Editing a minibinder against an Actinomadura TIGR04222 domain-containing membrane protein

Target sequence (possibly one domain of the protein): MDLYETAYLCGGRDRVALVALVRAAGEGRIAIAPARHRVTAGSPASGAAPDPVEAAVLAALPATGALLGELRRRVARSDAVADVRRGLAAQGLLLGGFRTPRGRRRRAELDPGTPPERVAVLGEPGIADERLRRIFTTPDPDLAAVRWLRRHPVADGRDRGGLYSPSDGGASGYDGGGGGSGSGGGGW

Starting binder, 68 residues: SLSVAEMYRYYRRPFRNRLRDLKASGDGSERTQQKIDVLEEILRELQAAYENGTLPRYIAILAEDAQQ

Predicted complex (target, then binder):
Amino acid sequence: MDLYETAYLCGGRDRVALVALVRAAGEGRIAIAPARHRVTAGSPASGAAPDPVEAAVLAALPATGALLGELRRRVARSDAVADVRRGLAAQGLLLGGFRTPRGRRRRAELDPGTPPERVAVLGEPGIADERLRRIFTTPDPDLAAVRWLRRHPVADGRDRGGLYSPSDGGASGYDGGGGGSGSGGGGW
Amino acid sequence: SLSVAEMYRYYRRPFRNRLRDLKASGDGSERTQQKIDVLEEILRELQAAYENGTLPRYIAILAEDAQQ
């Protein structure tokens, strides 16, 4: 049973996405902003080809990047992850989205020896790198604090008419409370 | 239209003010610390985007992220 089949058996399509994202980050194929959770394509030093699920990570990543949670969901829904499920079903380890008795025995026998296998079996606690583990155990931030930028959009080469003050929404910009209504600094 | 330097000052100021206010609140909660970490990261990235000539693109991307 390969790495991604192990991940799927232990945590479903979400676990497969997690393993691929952790690997891609560790190999430099993606970079993750640690507080904002914005993911962008990296410049890997190695010329090694990405594995099929890492390739799905890269294919799901827009040129402008994406937030980590959205990217993780896209990868979990990818054809590469569906192929992993199909492989487990062909081995009699899954049926109708559930582990079979054989699948449950196979899961119970797993003994992860490598760092990627520890992530596959244990999930986020299995991530060896403390910085990455913190990123993946922290929810994507609520970006309500920057919603005031919507009133002052800047686009490449477009005229916007009028100058917007960035401070116009300051009292309510970060709270997110009441759809932008404002208890200023208190809520954010 | 704003110069890039004017744009930098306009966008930097509200983030710096909010960061100051959150640090002064002193409540020490994990939620407040996460907000502080986000603002510090934005300020670093904003400065880098200004220095690299990519500030308008950075602001547009940040505004798009706020939609989610």

The site combined a helical stretch of the target at A145–R150, the nearby H152 and V154, loop residues P141 and L143, and a strand-and-loop region bearing R36 and R38. The binder met it with three helices. All structures and binding outcomes here were computed, not measured.

Mutant 1. I42->A with Y58->Q was predicted to strengthen binding. Binder I42 had packed against target R36, which alanine only grazed, while position 58 stayed marginal. The binder shifted, its E41 gaining a salt bridge to R36 and its L39 reaching target A145, though other contacts were lost. Trimming 42 may have made room around the arginine, but neither edit was tested alone. Both entered the running best.

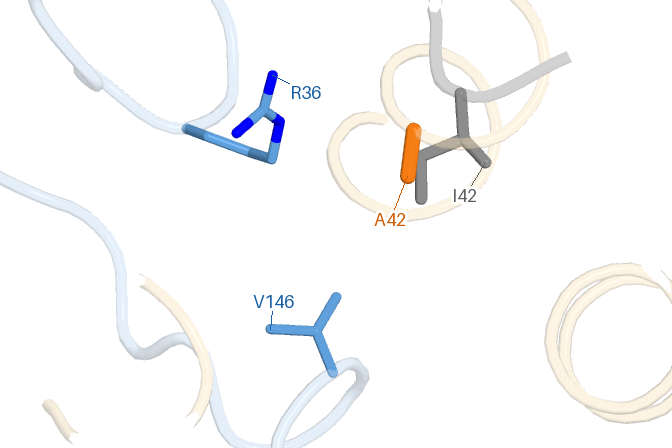
I42->A near target R36 and V146, with the old side chain gray, the new one orange and target residues blue. Dashes in these pictures mark polar contacts in a single prediction; the text follows the consensus of the predictions, so the two can differ.

Mutant 2. Y11->P with Q68->D was computed to be highly unfavorable. Binder Y11 had packed on target L149 and hydrogen-bonded to the backbone of H152 and P153, while the terminal Q68 engaged target P141, L143 and R147. No reliable pose emerged. Proline removes the phenol and disrupts helices, a plausible cause, though the aspartate may have contributed.

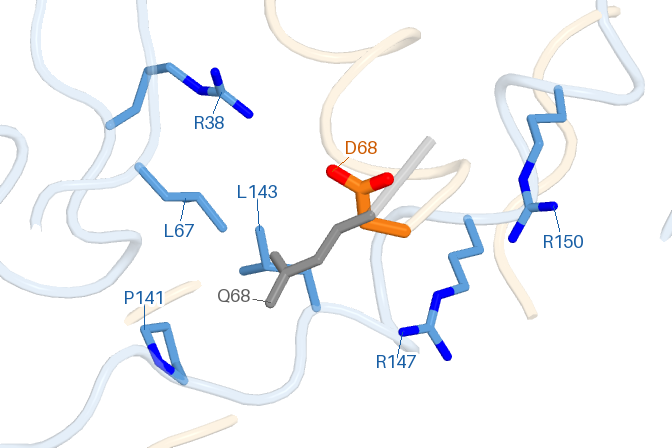
Q68->D overlaid on the earlier pose, near target P141, L143 and R147.

Mutant 3. R18->E was predicted to weaken binding sharply. This helix 1 arginine had only brushed target Y174, yet the glutamate variant could not be placed with confidence. Charge reversal may have mattered, but so slight a contact does not explain the result.

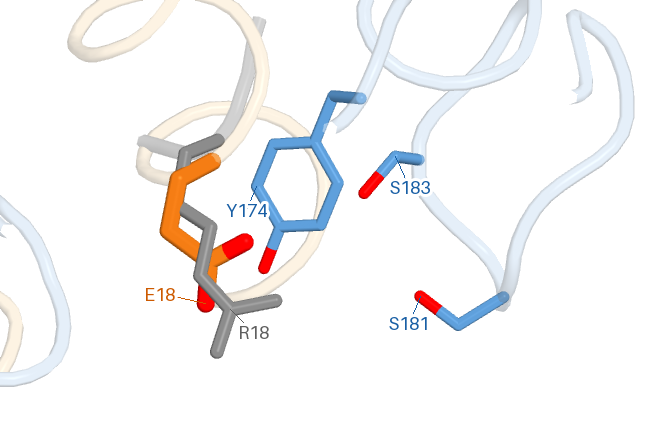
R18->E overlaid on the earlier pose, near target Y174, S181 and S183.

Mutant 4. With R18->T and E64->D, the modelled interface deteriorated badly. Binder E64 had packed on target T64 and made a backbone hydrogen bond to target R38. Neither replacement held a lasting contact, and binder A66 lost target L149 as the pose moved. Both new residues are shorter and less suited to helices, so either could have been responsible.

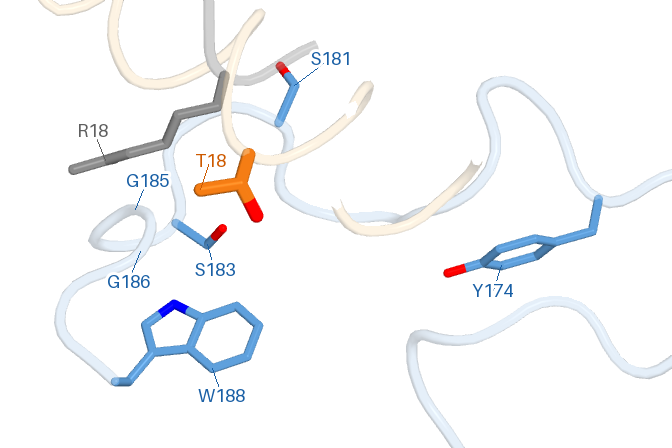
R18->T near target Y174, S181 and W188.

Mutant 5. Q68->M was predicted to be deleterious. Methionine kept the backbone hydrogen bond to target R147 and packed on target L67, but lost glutamine's packing on L143 and its hydrogen bond to the P141 backbone. A thioether cannot donate that bond, which suggests the binder's end benefited from an amide.

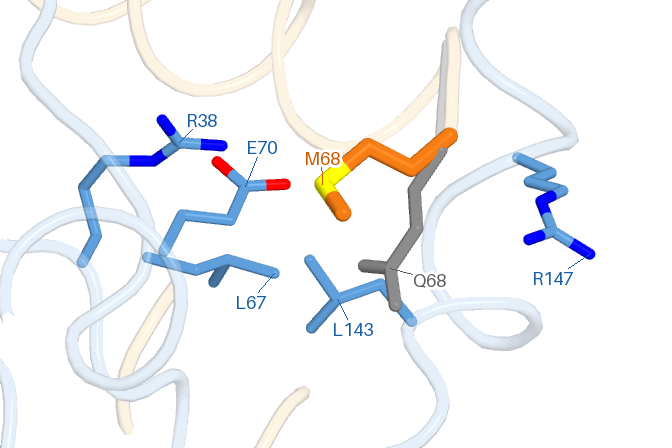
Q68->M near target L67, L143 and R147, with the old binder overlaid on the new pose.

Mutant 6. Combining Y11->W, I61->S and D65->E was computed to be very unfavorable. Besides Y11, this altered two helix 3 contacts: I61 against target R38, T40 and T64, and D65, salt-bridged to target R36 and R38. No dependable pose remained. A bulkier ring, lost hydrophobic surface and a longer acid were all possible causes.

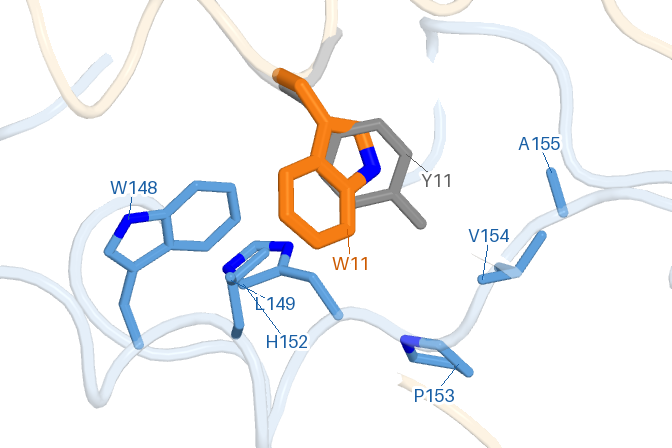
Y11->W overlaid on the earlier pose, near target L149, H152 and P153.

Mutant 7. The modelled interface improved with A63->Q. The helix 3 alanine had scarcely reached target L149, whereas glutamine hydrogen-bonded to the backbone of target H152. Its longer, polar side chain probably helped by reaching that backbone. The pose also adjusted, bringing binder E64 against target R38 and taking binder F15 off V146. The edit joined the running best.

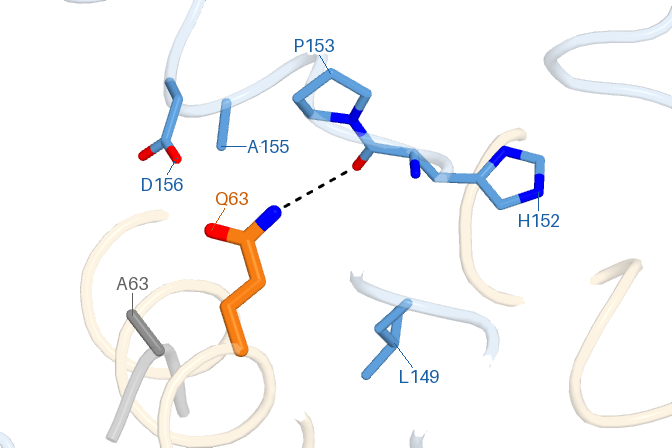
A63->Q near target L149, H152 and P153.

Mutant 8. I61->L was predicted to be strongly deleterious. Binder I61 had rested on target R38, T40 and T64, and leucine gave no trustworthy pose. The two are equally large and similarly hydrophobic but branch differently, so shape probably mattered here.

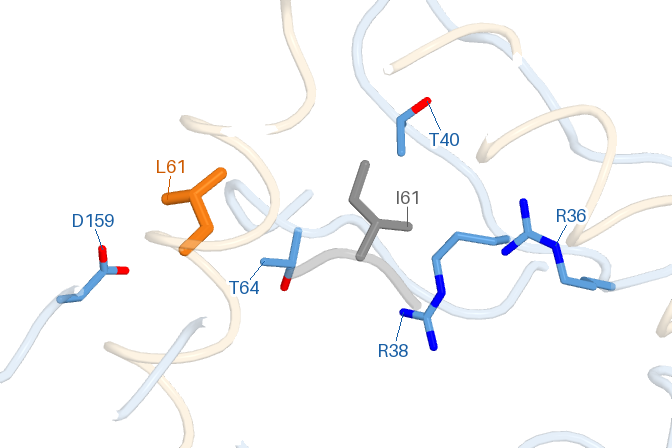
I61->L overlaid on the earlier pose, near target R38, T40 and T64.

Mutant 9. P56->Q with I59->L was predicted to weaken binding greatly. Neither helix 3 residue had a persistent target contact in the running best, yet the variant lacked a convincing pose. The contacts offer no explanation, although the binder's own fold may have been disturbed.

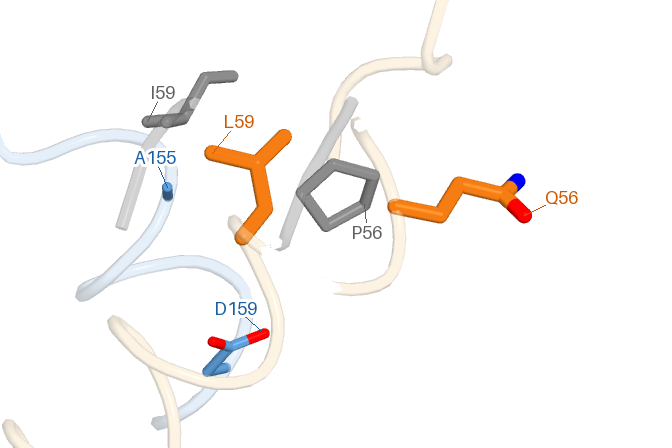
P56->Q and I59->L overlaid on the earlier pose, near target A155 and D159.

Mutant 10. D21->A, V38->I and R57->H together were computed to be favorable. Binder position 21 had no regular target contact before or after, and 57 remained peripheral. In helix 2, V38 had packed on target R36 and L143, while isoleucine packed on target A35 and R36 in a shifted pose. Its extra carbon may have suited that loop, but the credit cannot be divided. All three were carried into the running best.

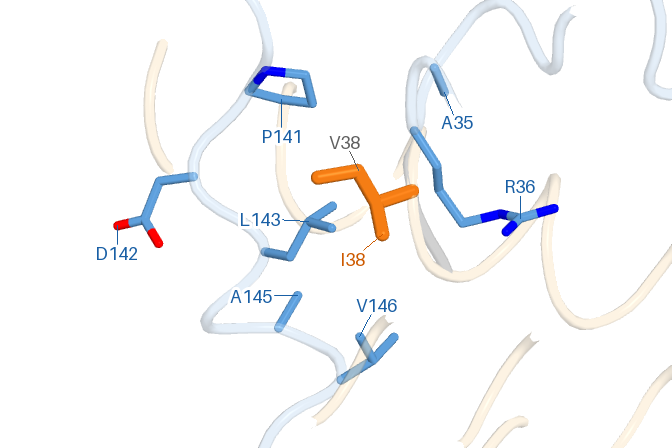
V38->I near target A35, R36 and L143, with the old binder overlaid on the new pose.

Mutant 11. I59->L on its own made the modelled interface deteriorate severely. Binder I59 had just skimmed target V154, and leucine made no consistent contact. The pose moved, and a new salt bridge from binder R13 to target D168 did not compensate. As in mutant 9, altered packing within the binder was a possible cause.

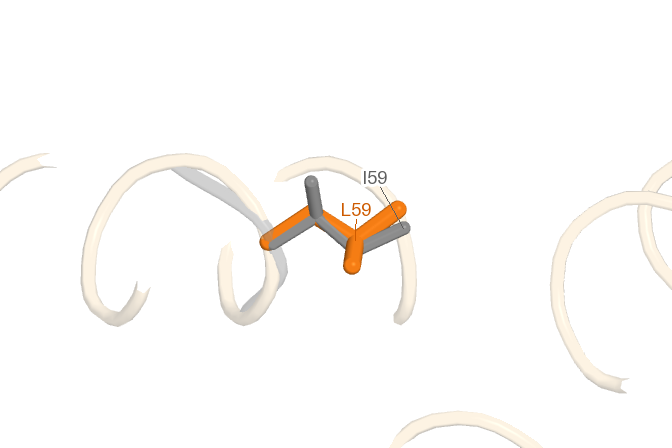
I59->L with the old binder overlaid on the new pose and no target residue close enough to draw.

Mutant 12. L2->M, Y10->F and R18->E were jointly predicted to be highly deleterious. Binder Y10 had packed on and hydrogen-bonded to target H152, while R18 now lay against target W148. Phenylalanine, lacking the hydroxyl, moved to W148, and glutamate went to the backbone of target A144 and A145. Binder F15 lost W148 and L149, and M2 only grazed target L163. Helix 1 seemed to have slid off its aromatic contacts.

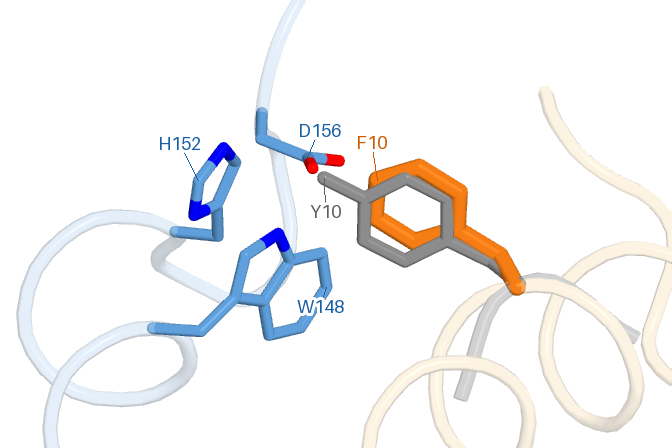
Y10->F near target W148 and H152, with the old binder overlaid on the new pose.

Mutant 13. Y10->F and R18->E, without the edit at position 2, were computed to be strongly unfavorable. No credible pose replaced the old contacts with target H152 and W148. Because R18->E had already fared badly alone, this did not establish a cost for losing the hydroxyl.

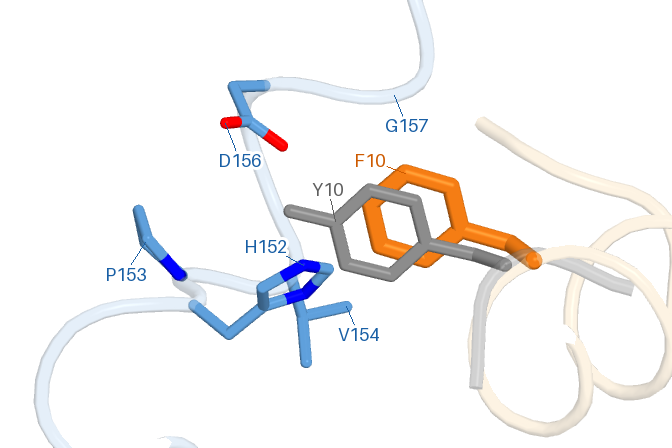
Y10->F overlaid on the earlier pose, near target H152, P153 and V154.

Mutant 14. R18->M, Q34->N and E41->D were predicted to weaken binding drastically, leaving the pose uncertain. Binder Q34 had been marginal, but E41 had packed along target A33–A35, hydrogen-bonded to that loop's backbone and salt-bridged R36. Aspartate may have been too short for this arrangement, though losing R18 could also account for the result.

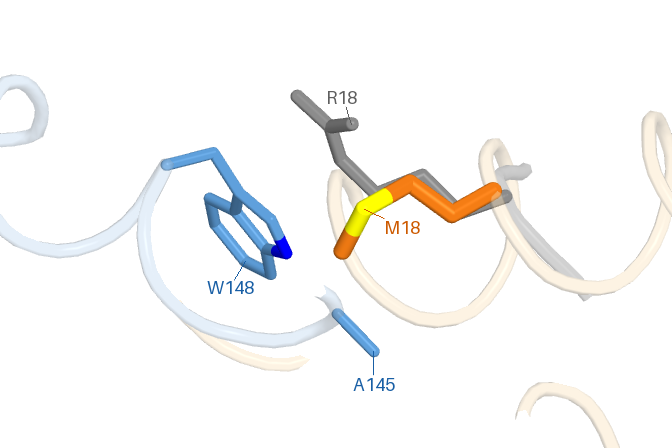
R18->M overlaid on the earlier pose, near target A145 and W148.

Mutant 15. R18->E, alone on the newer running best, was predicted to be very deleterious. The binder adopted a different pose, with glutamate packing on target L143 and A144 and hydrogen-bonding to the A144–A145 backbone. Arginine can stack its positive charge against tryptophan, which might explain its value beside target W148, although mutant 3 had fared badly without that contact to lose.

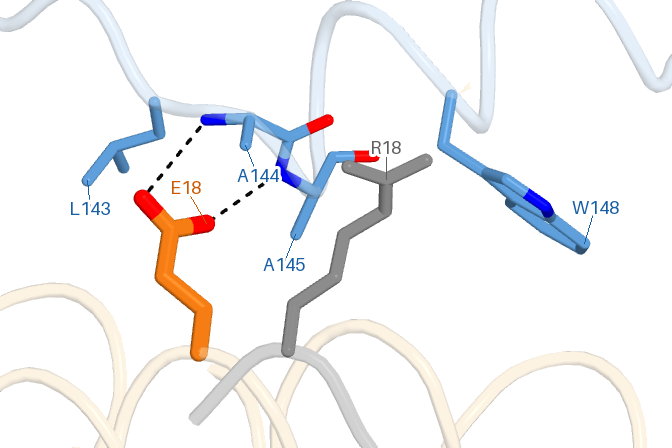
R18->E near target L143, A144, A145 and W148.

Mutant 16. With K35->A, the modelled interface deteriorated greatly. The helix 2 lysine had packed on target A145, which alanine hardly reached. The pose shifted, and binder Y10 and Y11 both lost their hydrogen bonds to target H152. Lysine's long aliphatic stem may have braced the binder in position.

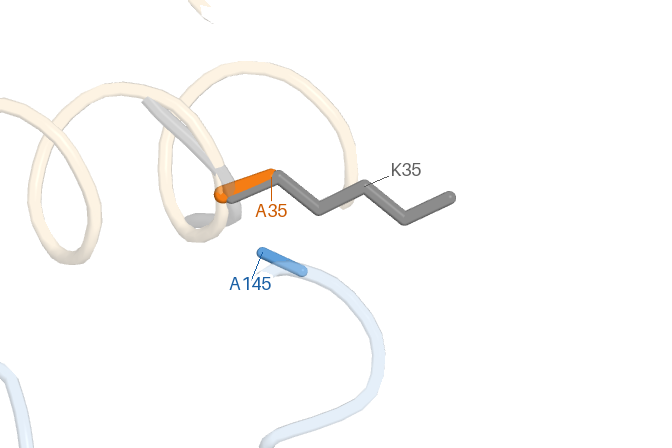
K35->A near target A145, with the old binder overlaid on the new pose.

The best design overall was mutant 10, carrying D21->A, V38->I, I42->A, R57->H, Y58->Q and A63->Q. It was predicted to bind far better than the start, with a confidently modelled interface.

Final sequence: SLSVAEMYRYYRRPFRNRLRALKASGDGSERTQQKIDILEEALRELQAAYENGTLPHQIAILQEDAQQ

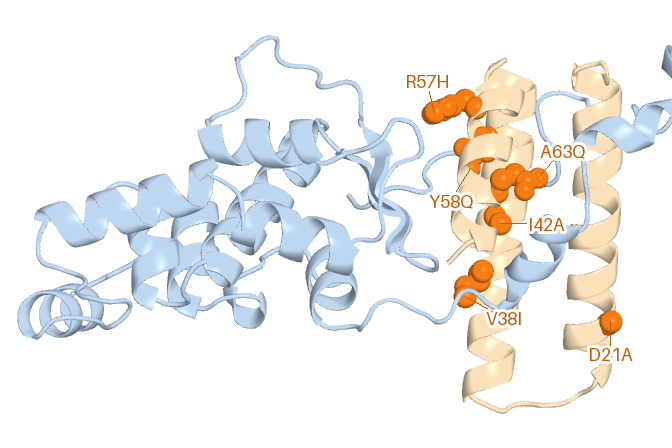
The final complex, with the target pale blue, the binder pale orange and side chains that differ from the start as orange spheres.

For this target, the predictions favored acids at binder positions 41, 45 and 65 facing target R36 and R38, with binder I38 and I61 packing alongside. Across target W148, L149 and H152, they favored the binder's aromatic Y10, Y11 and F15, together with R18. Binder K35 and L39 supplied aliphatic surface against target A145. Glutamine was preferred to methionine at binder 68 and to alanine at 63, although the Q63 hydrogen bond was not among the final contacts.

The clearest edits to avoid, each predicted to be deleterious alone, were R18->E, K35->A, I59->L, I61->L and Q68->M. Shortening E41 or E64 and replacing Y10 or Y11 were also disfavored, but were tested only alongside other edits.